Student: One isoleucine on a strand of the target, imidazolonepropionase, touches both a helix and a strand of this minibinder.
The target sequence is MSNSFKLIVRNAKQLVTITKNHEKMLCGEAMNHIEIIENGSIIIGKDGLISAVGPAAEIEKTYAGCTFDKEIDATGLCVIPGLVDGHTHPVYAGDRVNEYRMKLEGATYMDIHRIGGGIGFTVRHTHDASEDELLENVKSRLMTMLRHGTTLAECKSGYGLVTDDEIKLLRVLQRVKKEVPLDIVMNLLAAHSVPVGYTSEEATQMIINEMIPKAIALKEKGELDIELIDISNPKKVPIFGIP
The starting binder is MRRRRSDVFAFIFNPENGGKMDEESKKRFLELAKELGYDELAIELVEKVLDLVSKSNGDFTIKLSRS

A model of the two together, with the target as the first chain:
Amino acid sequence: MSNSFKLIVRNAKQLVTITKNHEKMLCGEAMNHIEIIENGSIIIGKDGLISAVGPAAEIEKTYAGCTFDKEIDATGLCVIPGLVDGHTHPVYAGDRVNEYRMKLEGATYMDIHRIGGGIGFTVRHTHDASEDELLENVKSRLMTMLRHGTTLAECKSGYGLVTDDEIKLLRVLQRVKKEVPLDIVMNLLAAHSVPVGYTSEEATQMIINEMIPKAIALKEKGELDIELIDISNPKKVPIFGIP
Amino acid sequence: MRRRRSDVFAFIFNPENGGKMDEESKKRFLELAKELGYDELAIELVEKVLDLVSKSNGDFTIKLSRS
Repeated sequence: MSNSFKLIVRNAKQLVTITKNHEKMLCGEAMNHIEIIENGSIIIGKDGLISAVGPAAEIEKTYAGCTFDKEIDATGLCVIPGLVDGHTHPVYAGDRVNEYRMKLEGATYMDIHRIGGGIGFTVRHTHDASEDELLENVKSRLMTMLRHGTTLAECKSGYGLVTDDEIKLLRVLQRVKKEVPLDIVMNLLAAHSVPVGYTSEEATQMIINEMIPKAIALKEKGELDIELIDISNPKKVPIFGIP
Repeated sequence: MRRRRSDVFAFIFNPENGGKMDEESKKRFLELAKELGYDELAIELVEKVLDLVSKSNGDFTIKLSRS
């Protein structure tokens, strides 16, 4: 039974494990310490979990005679843990390329707002988009992240704003979990902005009385694997990074 | 040039599998939200969400995000 494995990665120049004792979390001073195995090999089981990690010579001796569905020669290469992205908003519609082009041509923020740009543009297009449209967009975005080394991402909603649209975004995330090999942590971002036509009080009451109870019910039914609820500070968050 | 990252303070309130929300922990969490600049309406939202989650059967982690 344990003589057959999914993958071996052989002879990595450096194999970075980070933890010594399978810690779930490193805190404080422990965060400054990296575990590195020089000339190491790693074995992945049929379940997709790490079955062994250690010096290449020791792995070769211990697992002699075992079979592997795939073998990778990592001679001269380094192996690192998959990257974690703890802040992504991958579920939205609306191509903002025209807004970017306008900025390159000297348009002001007021000009961009005049044509309906900014967060309101994204909210409106996301409301209008079907689950299938959003799914294809998210899938493409997540596969790009995976190709660049990200294996776990916190994926937030937040462009829906009203109950039914926020739930739509979470359903898209639920569906895409089965379609990409990247691990997703589903985050309901409540109170990202005040929806058009609402006061702050009305939006707050909708979240308390409708959105959160509905999200809880869907999680309890097993329909949505919501792990996080993020409550933003009501101060405006910049849409673009400032270098 | 100064790089600016979003200040995400992951203040995890997880009442542990099978545990109930501790009123002292809830109070501390709300005080933290106040220190992060959440106004009165946002504090009400945080408190009500904590109450709803604590009564549920699901395990949730509640995050406060600094804008």
What surrounds that isoleucine?

Tutor: That is Ile231. The binder pairs with its strand and lays its own second helix against a neighboring target helix. Residues numbered up to 67 are the binder's, and higher ones the target's. All structures and outcomes here are computed, with no experimental check.

Student: The first step is L52R, D59S and S67N. Leu52 rests on Ile208, Ile212 and Pro213, Asp59's backbone bonds to Lys219, and Ser67 grazes Asn233. Do these mutations weaken binding?

Tutor: No, they are predicted to strengthen it, and all carry forward. Arg52 still covers Ile212 and Pro213, adding hydrogen bonds to Asn209 and the Ile208 backbone. Its greasy stem and polar tip may suit this mixed surface, but Ser59 keeps its backbone bond and Asn67 reaches Lys236, so credit is uncertain.

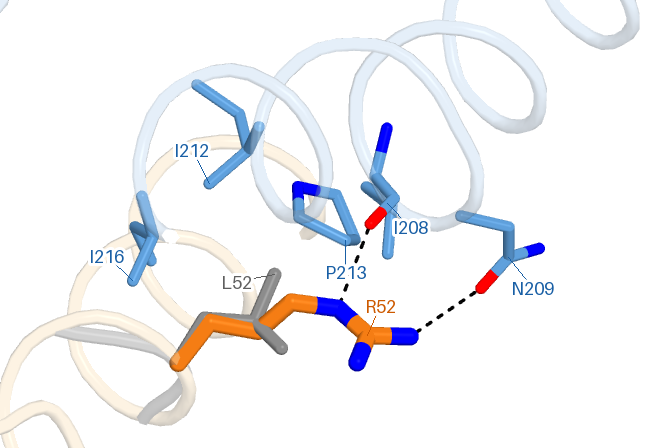
L52R beside Ile208, Asn209, Ile212 and Pro213, with the old side chain gray, the new one orange and target residues blue. Only one of the repeated predictions is pictured each time, with dashes for its possible hydrogen bonds; a bond that most other predictions lack is treated as absent in the text.

Student: Glu44 hydrogen-bonds to Gln205, and Leu64 brushes Ile231. Say what E44Y with L64I does to the interaction.

Tutor: It tightens the modelled interaction, giving a new best design so far. Tyr44 lies on Thr204 and Ile208, while Ile64 stays marginal. The ring plausibly buries more of the target helix, though neither mutation appears alone.

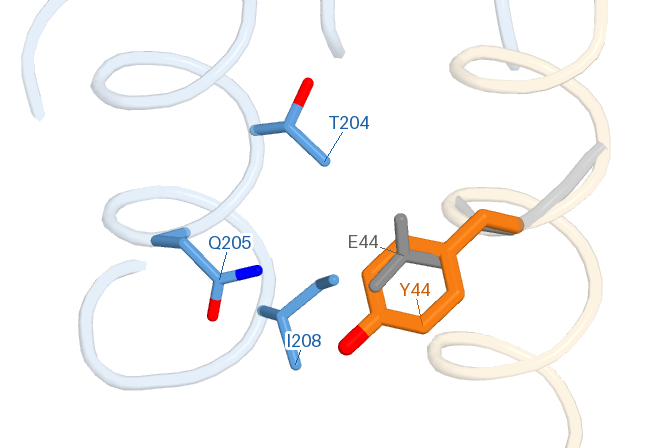
E44Y with Thr204, Gln205 and Ile208.

Student: Arg52 bonds to Asn209. Lys63 lies over Leu228 and Asp230, salt-bridging Glu154 near the like-charged Lys156. Would R52Q with K63I be a setback?

Tutor: No, more like standing still in the prediction, so neither is kept. Gln52 loses the Asn209 bond, and Ile63 loses the salt bridge but keeps the strand pairing. Escaping Lys156 may offset the losses.

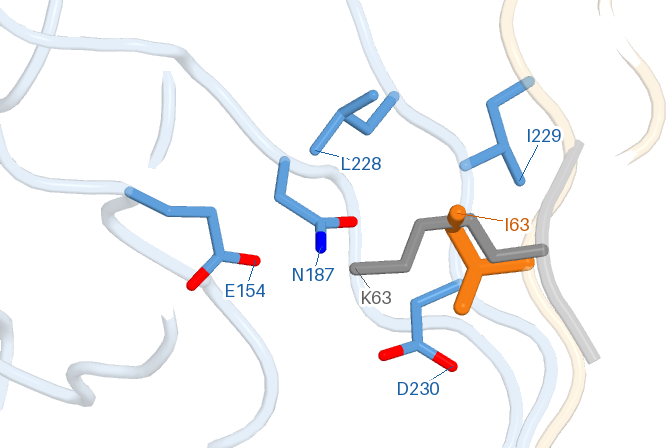
K63I with Glu154, Leu228 and Asp230.

Student: Tyr38 bonds to the Ile231 backbone and covers Ile231 through Pro234, while Asn67 now only skims Lys236. Is binding enhanced by Y38F with N67D?

Tutor: No, predicted binding is essentially unaltered. Phe38 retains most of the packing and Asp67 hardly touches, suggesting the hydroxyl is dispensable.

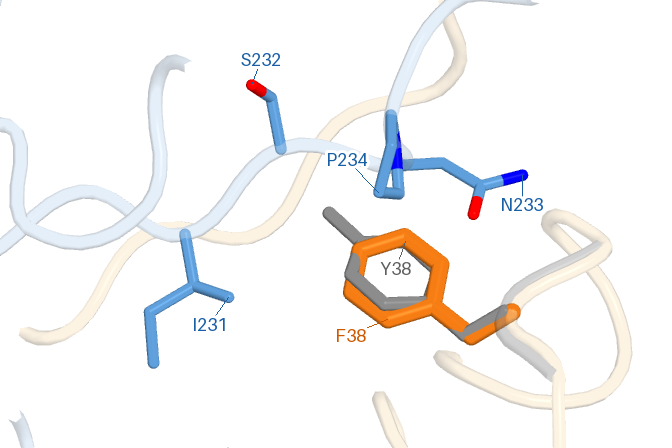
Y38F against Ile231 through Pro234.

Student: Leu36's backbone bonds to Asn233, and Arg52 to Asn209 and Ile208. What's the verdict on L36E with R52K?

Tutor: Indifferent: no real computed change. Glu36 has no steady contact, and Lys52 packs on Ile208, Ile212 and Pro213 without hydrogen bonds. A long stem may suffice there.

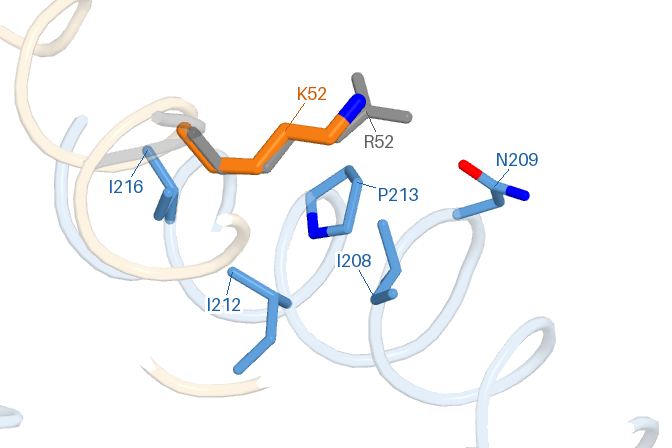
R52K near Ile208, Ile212 and Pro213.

Student: Gly58 grazes Lys219 and Glu220, Ile62 touches Ile229, and Lys63 pairs with Glu154. Do G58L, I62V and K63I weaken binding?

Tutor: No, they strengthen predicted binding, and this becomes the best design so far. Leu58 packs on Lys219 and Glu220, Val62 makes little contact, and Ile63 covers Leu228 and Asp230. Leucine may add buried surface, and branched residues suit strands, but the effects are inseparable.

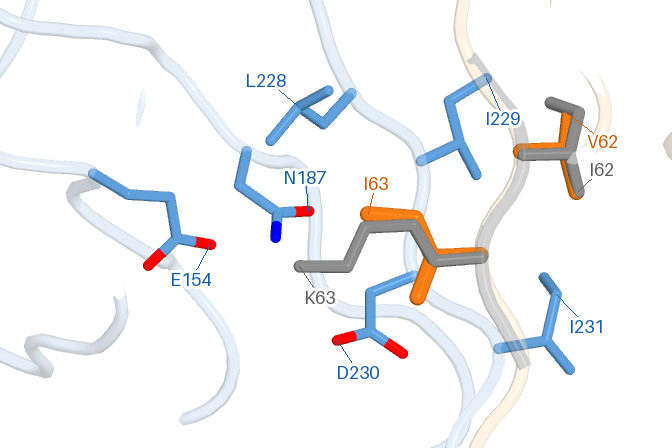
K63I and I62V along Leu228 through Ile231.

Student: Tyr38 and Val49 both touch Ile231, Val49 also meets Ile212, and Leu58 leans on Lys219 and Glu220. Say what Y38L, V49N and L58I do.

Tutor: They loosen the predicted interaction drastically and are dropped. The binder has no reliable placement, so new contacts are unknown. A polar asparagine between isoleucines is one suspect, and the missing ring another.

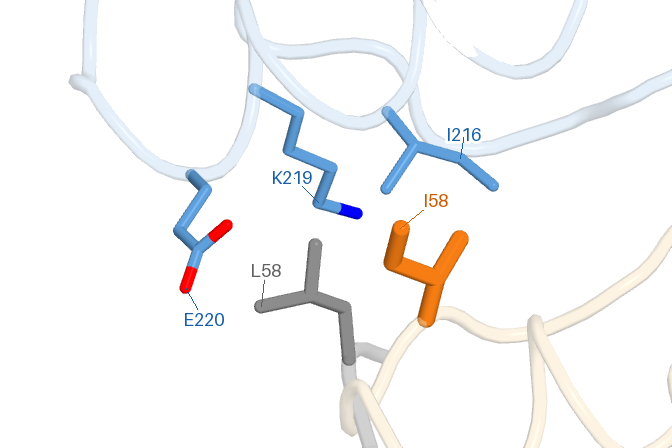
L58I near Lys219 and Glu220, with the variant laid onto the earlier pose.

Student: Glu31 has no lasting contact, and Tyr38 bonds to Ile231. Would E31D with Y38F be a step backward?

Tutor: No, the prediction stays level. Asp31 also stays clear, and Phe38 packs on Ile231 and Asn233, so the ring again seems enough.

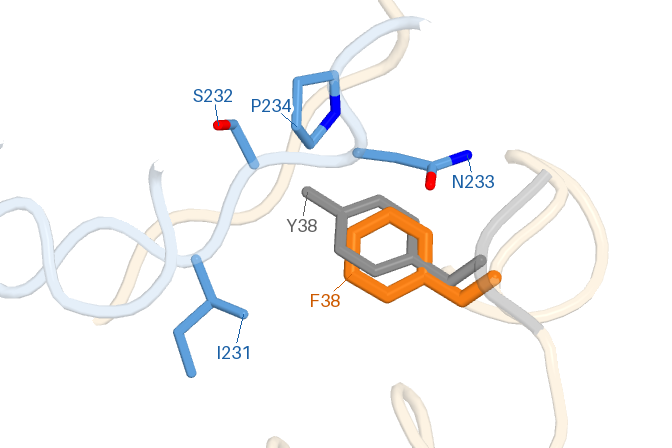
Y38F beside Ile231 and Asn233.

Student: Leu41 lies on Ser200, Glu201 and Thr204, while Tyr38 and Val49 contact Ile231. Is binding enhanced by Y38F, L41Q and V49I?

Tutor: No, it is expected to be about equal. Phe38 and Ile49 preserve the Ile231 packing, and Gln41 hydrogen-bonds to Ser200 and Glu201. That polar patch apparently accepts either chemistry.

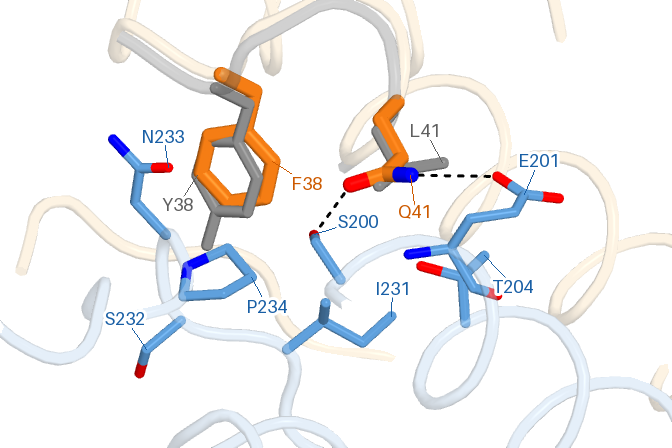
Y38F and L41Q with Ser200, Glu201 and Ile231.

Student: Phe60 nestles among Ile216, Lys219, Ile226 and Ile229. Asp39 grazes Pro234, and Ile64 grazes Ile231. What's the verdict on D39Y, F60V and I64V?

Tutor: Unfavorable: much weaker predicted binding, with a shifted pose. Tyr39 meets Gly241 and Ile242, while Val60 and Val64 hardly reach the target. Valine is probably too small for the phenylalanine's pocket, though Tyr39 could also displace the binder.

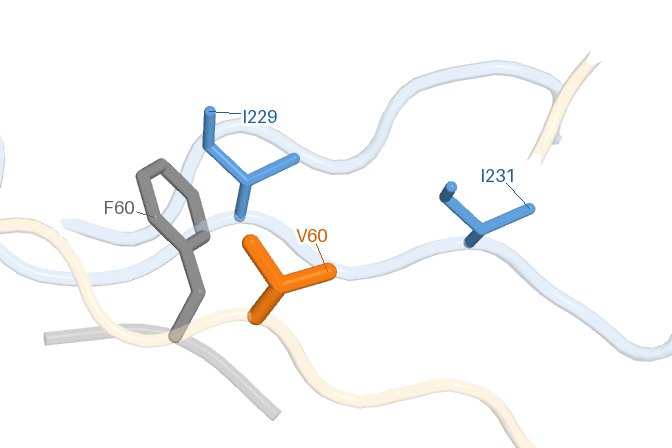
F60V near Ile229 and Ile231, with the old binder laid onto the new pose.

Student: Tyr38 spans Ile231 through Pro234, Leu41 covers Ser200 and Thr204, and Ala42 touches Pro234. Do Y38H, L41V and A42G weaken binding?

Tutor: Yes, severely, in the model. The pose moves, His38 packs only on Ser232, and Val41 and Gly42 keep just glancing contacts. Shrinking three neighbors together likely leaves this end unsupported.

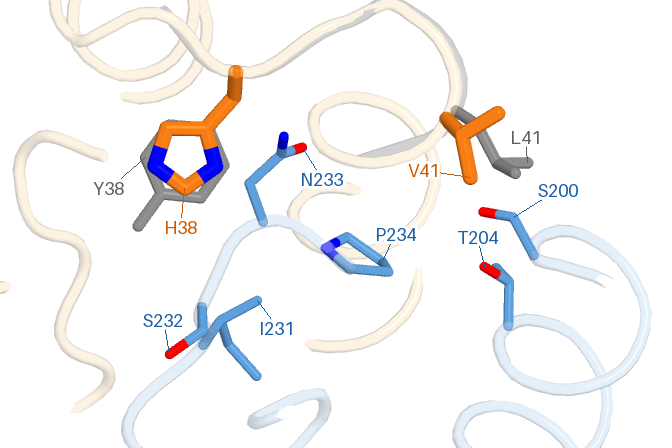
Y38H and L41V near Thr204 and Ser232, with the old binder laid onto the new pose.

Student: The backbones of Leu36 and Ser59 bond to Asn233 and Lys219, and Tyr38 covers Ile231. Say what L36R, Y38E and S59A do.

Tutor: They loosen the computed interaction. Arg36 has no stable contact, Ala59 keeps its bond, and Glu38 bonds to Asn233 but abandons the packing. A carboxylate is probably a poor substitute for the ring.

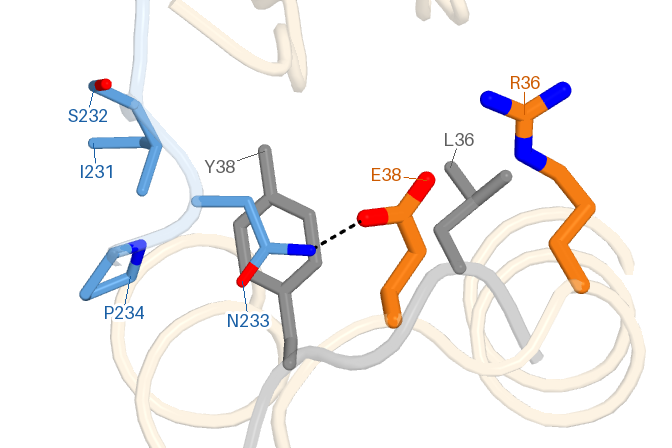
Y38E and L36R near Ile231 through Pro234.

Student: Tyr38 and Val49 share Ile231. Would Y38F with V49I be a setback?

Tutor: No, predicted binding holds steady. Both still touch Ile231, and Ile49 keeps Ile212, so there seems to be room for an extra carbon.

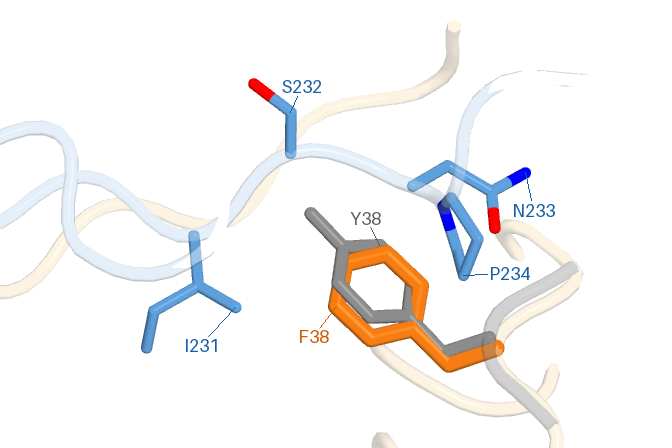
Y38F with Ile231, Ser232 and Asn233.

Student: Asp39 skims Pro234, Lys48 rests on Ile208, and Ile63 on Leu228 and Asp230. Is binding enhanced by D39S, K48I and I63F?

Tutor: No, it is greatly diminished in the prediction. Ser39 bonds to Asn233, and Ile48 and Phe63 keep the old partners. Tyr38 loses Ile231, but that also happens harmlessly with L36E and R52K, so the contacts don't explain the drop.

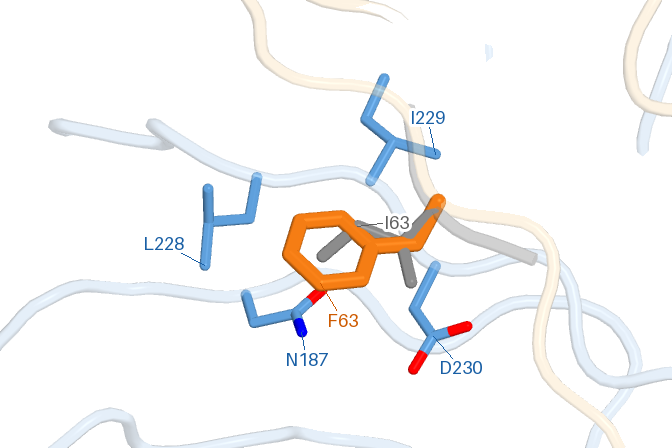
I63F over Leu228 and Asp230.

Student: Leu45 sits among Thr204, Ile207, Ile208 and Ile231. Tyr38 also touches Ile231, and Thr61 touches Leu228. What's the verdict on Y38S, L45Y and T61A?

Tutor: Unfavorable: far weaker modelled binding. Ser38 loses steady contact, Ala61 keeps only its strand pairing, and Tyr45 extends to Ala191. Lost packing may be responsible, or crowding by the tyrosine.

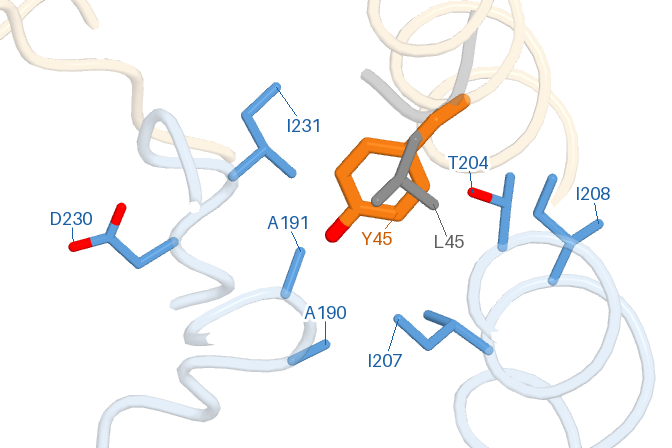
L45Y among Ala191, Ile207, Ile208 and Ile231.

Student: Tyr38 and Ala42 touch Pro234, and Ser65's backbone bonds to Asn233. Do Y38F, A42G and S65N weaken binding?

Tutor: No, predicted binding looks unaffected. Phe38 still covers Ile231, and Asn65 bonds to Asp230. Gly42 withdraws from Pro234 as Leu41 and Leu45 meet it, so A42G alone seems unlikely to explain the earlier large loss.

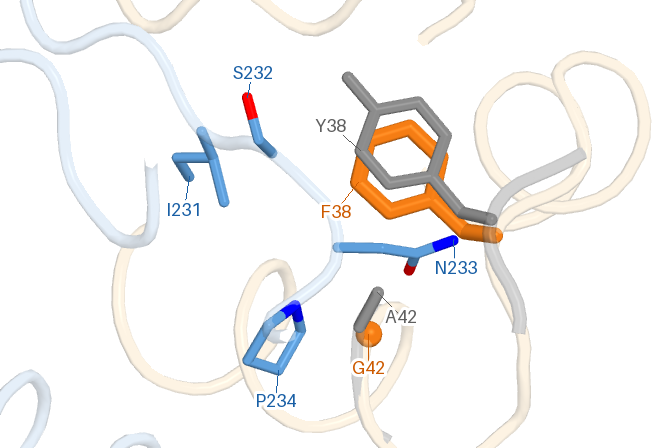
Y38F and A42G near Ile231 and Pro234.

Student: Leu41 covers Ser200, Glu201 and Thr204, and Val49 meets Ile212 and Ile231. Say what L41Q with V49I does.

Tutor: Nothing notable; the modelled interaction holds. Gln41 bonds to Ser200, perhaps making up for reduced packing, and Ile49 keeps both partners.

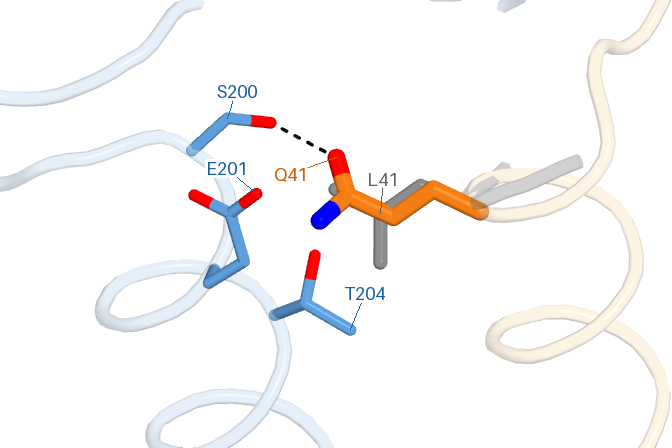
L41Q with Ser200, Glu201 and Thr204.

Student: Which design comes out best?

Tutor: The one from the sixth step, carrying E44Y, L52R, G58L, D59S, I62V, K63I, L64I and S67N. It is predicted to bind far better than the start, with a confidently modelled interface.
Its sequence is MRRRRSDVFAFIFNPENGGKMDEESKKRFLELAKELGYDELAIYLVEKVLDRVSKSNLSFTVIISRN

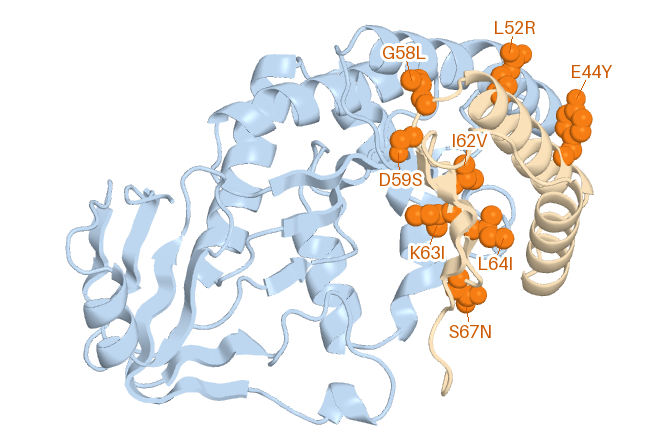
The final complex, with the target pale blue, the binder pale orange and changed side chains as orange spheres.

Student: What does this target want from a binder?

Tutor: The predictions favor backbone pairing from binder positions 61 and 63 to Glu227, Ile229 and Ile231, with hydrophobic side chains between the target's strand and helix: Leu45, valine or isoleucine at 49, and Phe60. They favor tyrosine or phenylalanine at 38, over Ile231. Along the edges, Tyr44, Leu58, Ile63 and a long, polar-tipped residue at 52 accompany the gains, while 41 accepts leucine or glutamine.

They disfavor variants that lose the six-membered ring at 38, shrink 60, put a polar group at 49 or enlarge 45, as well as D39S, K48I and I63F together. Each warning comes from combined mutations, so blame on any one position remains an inference.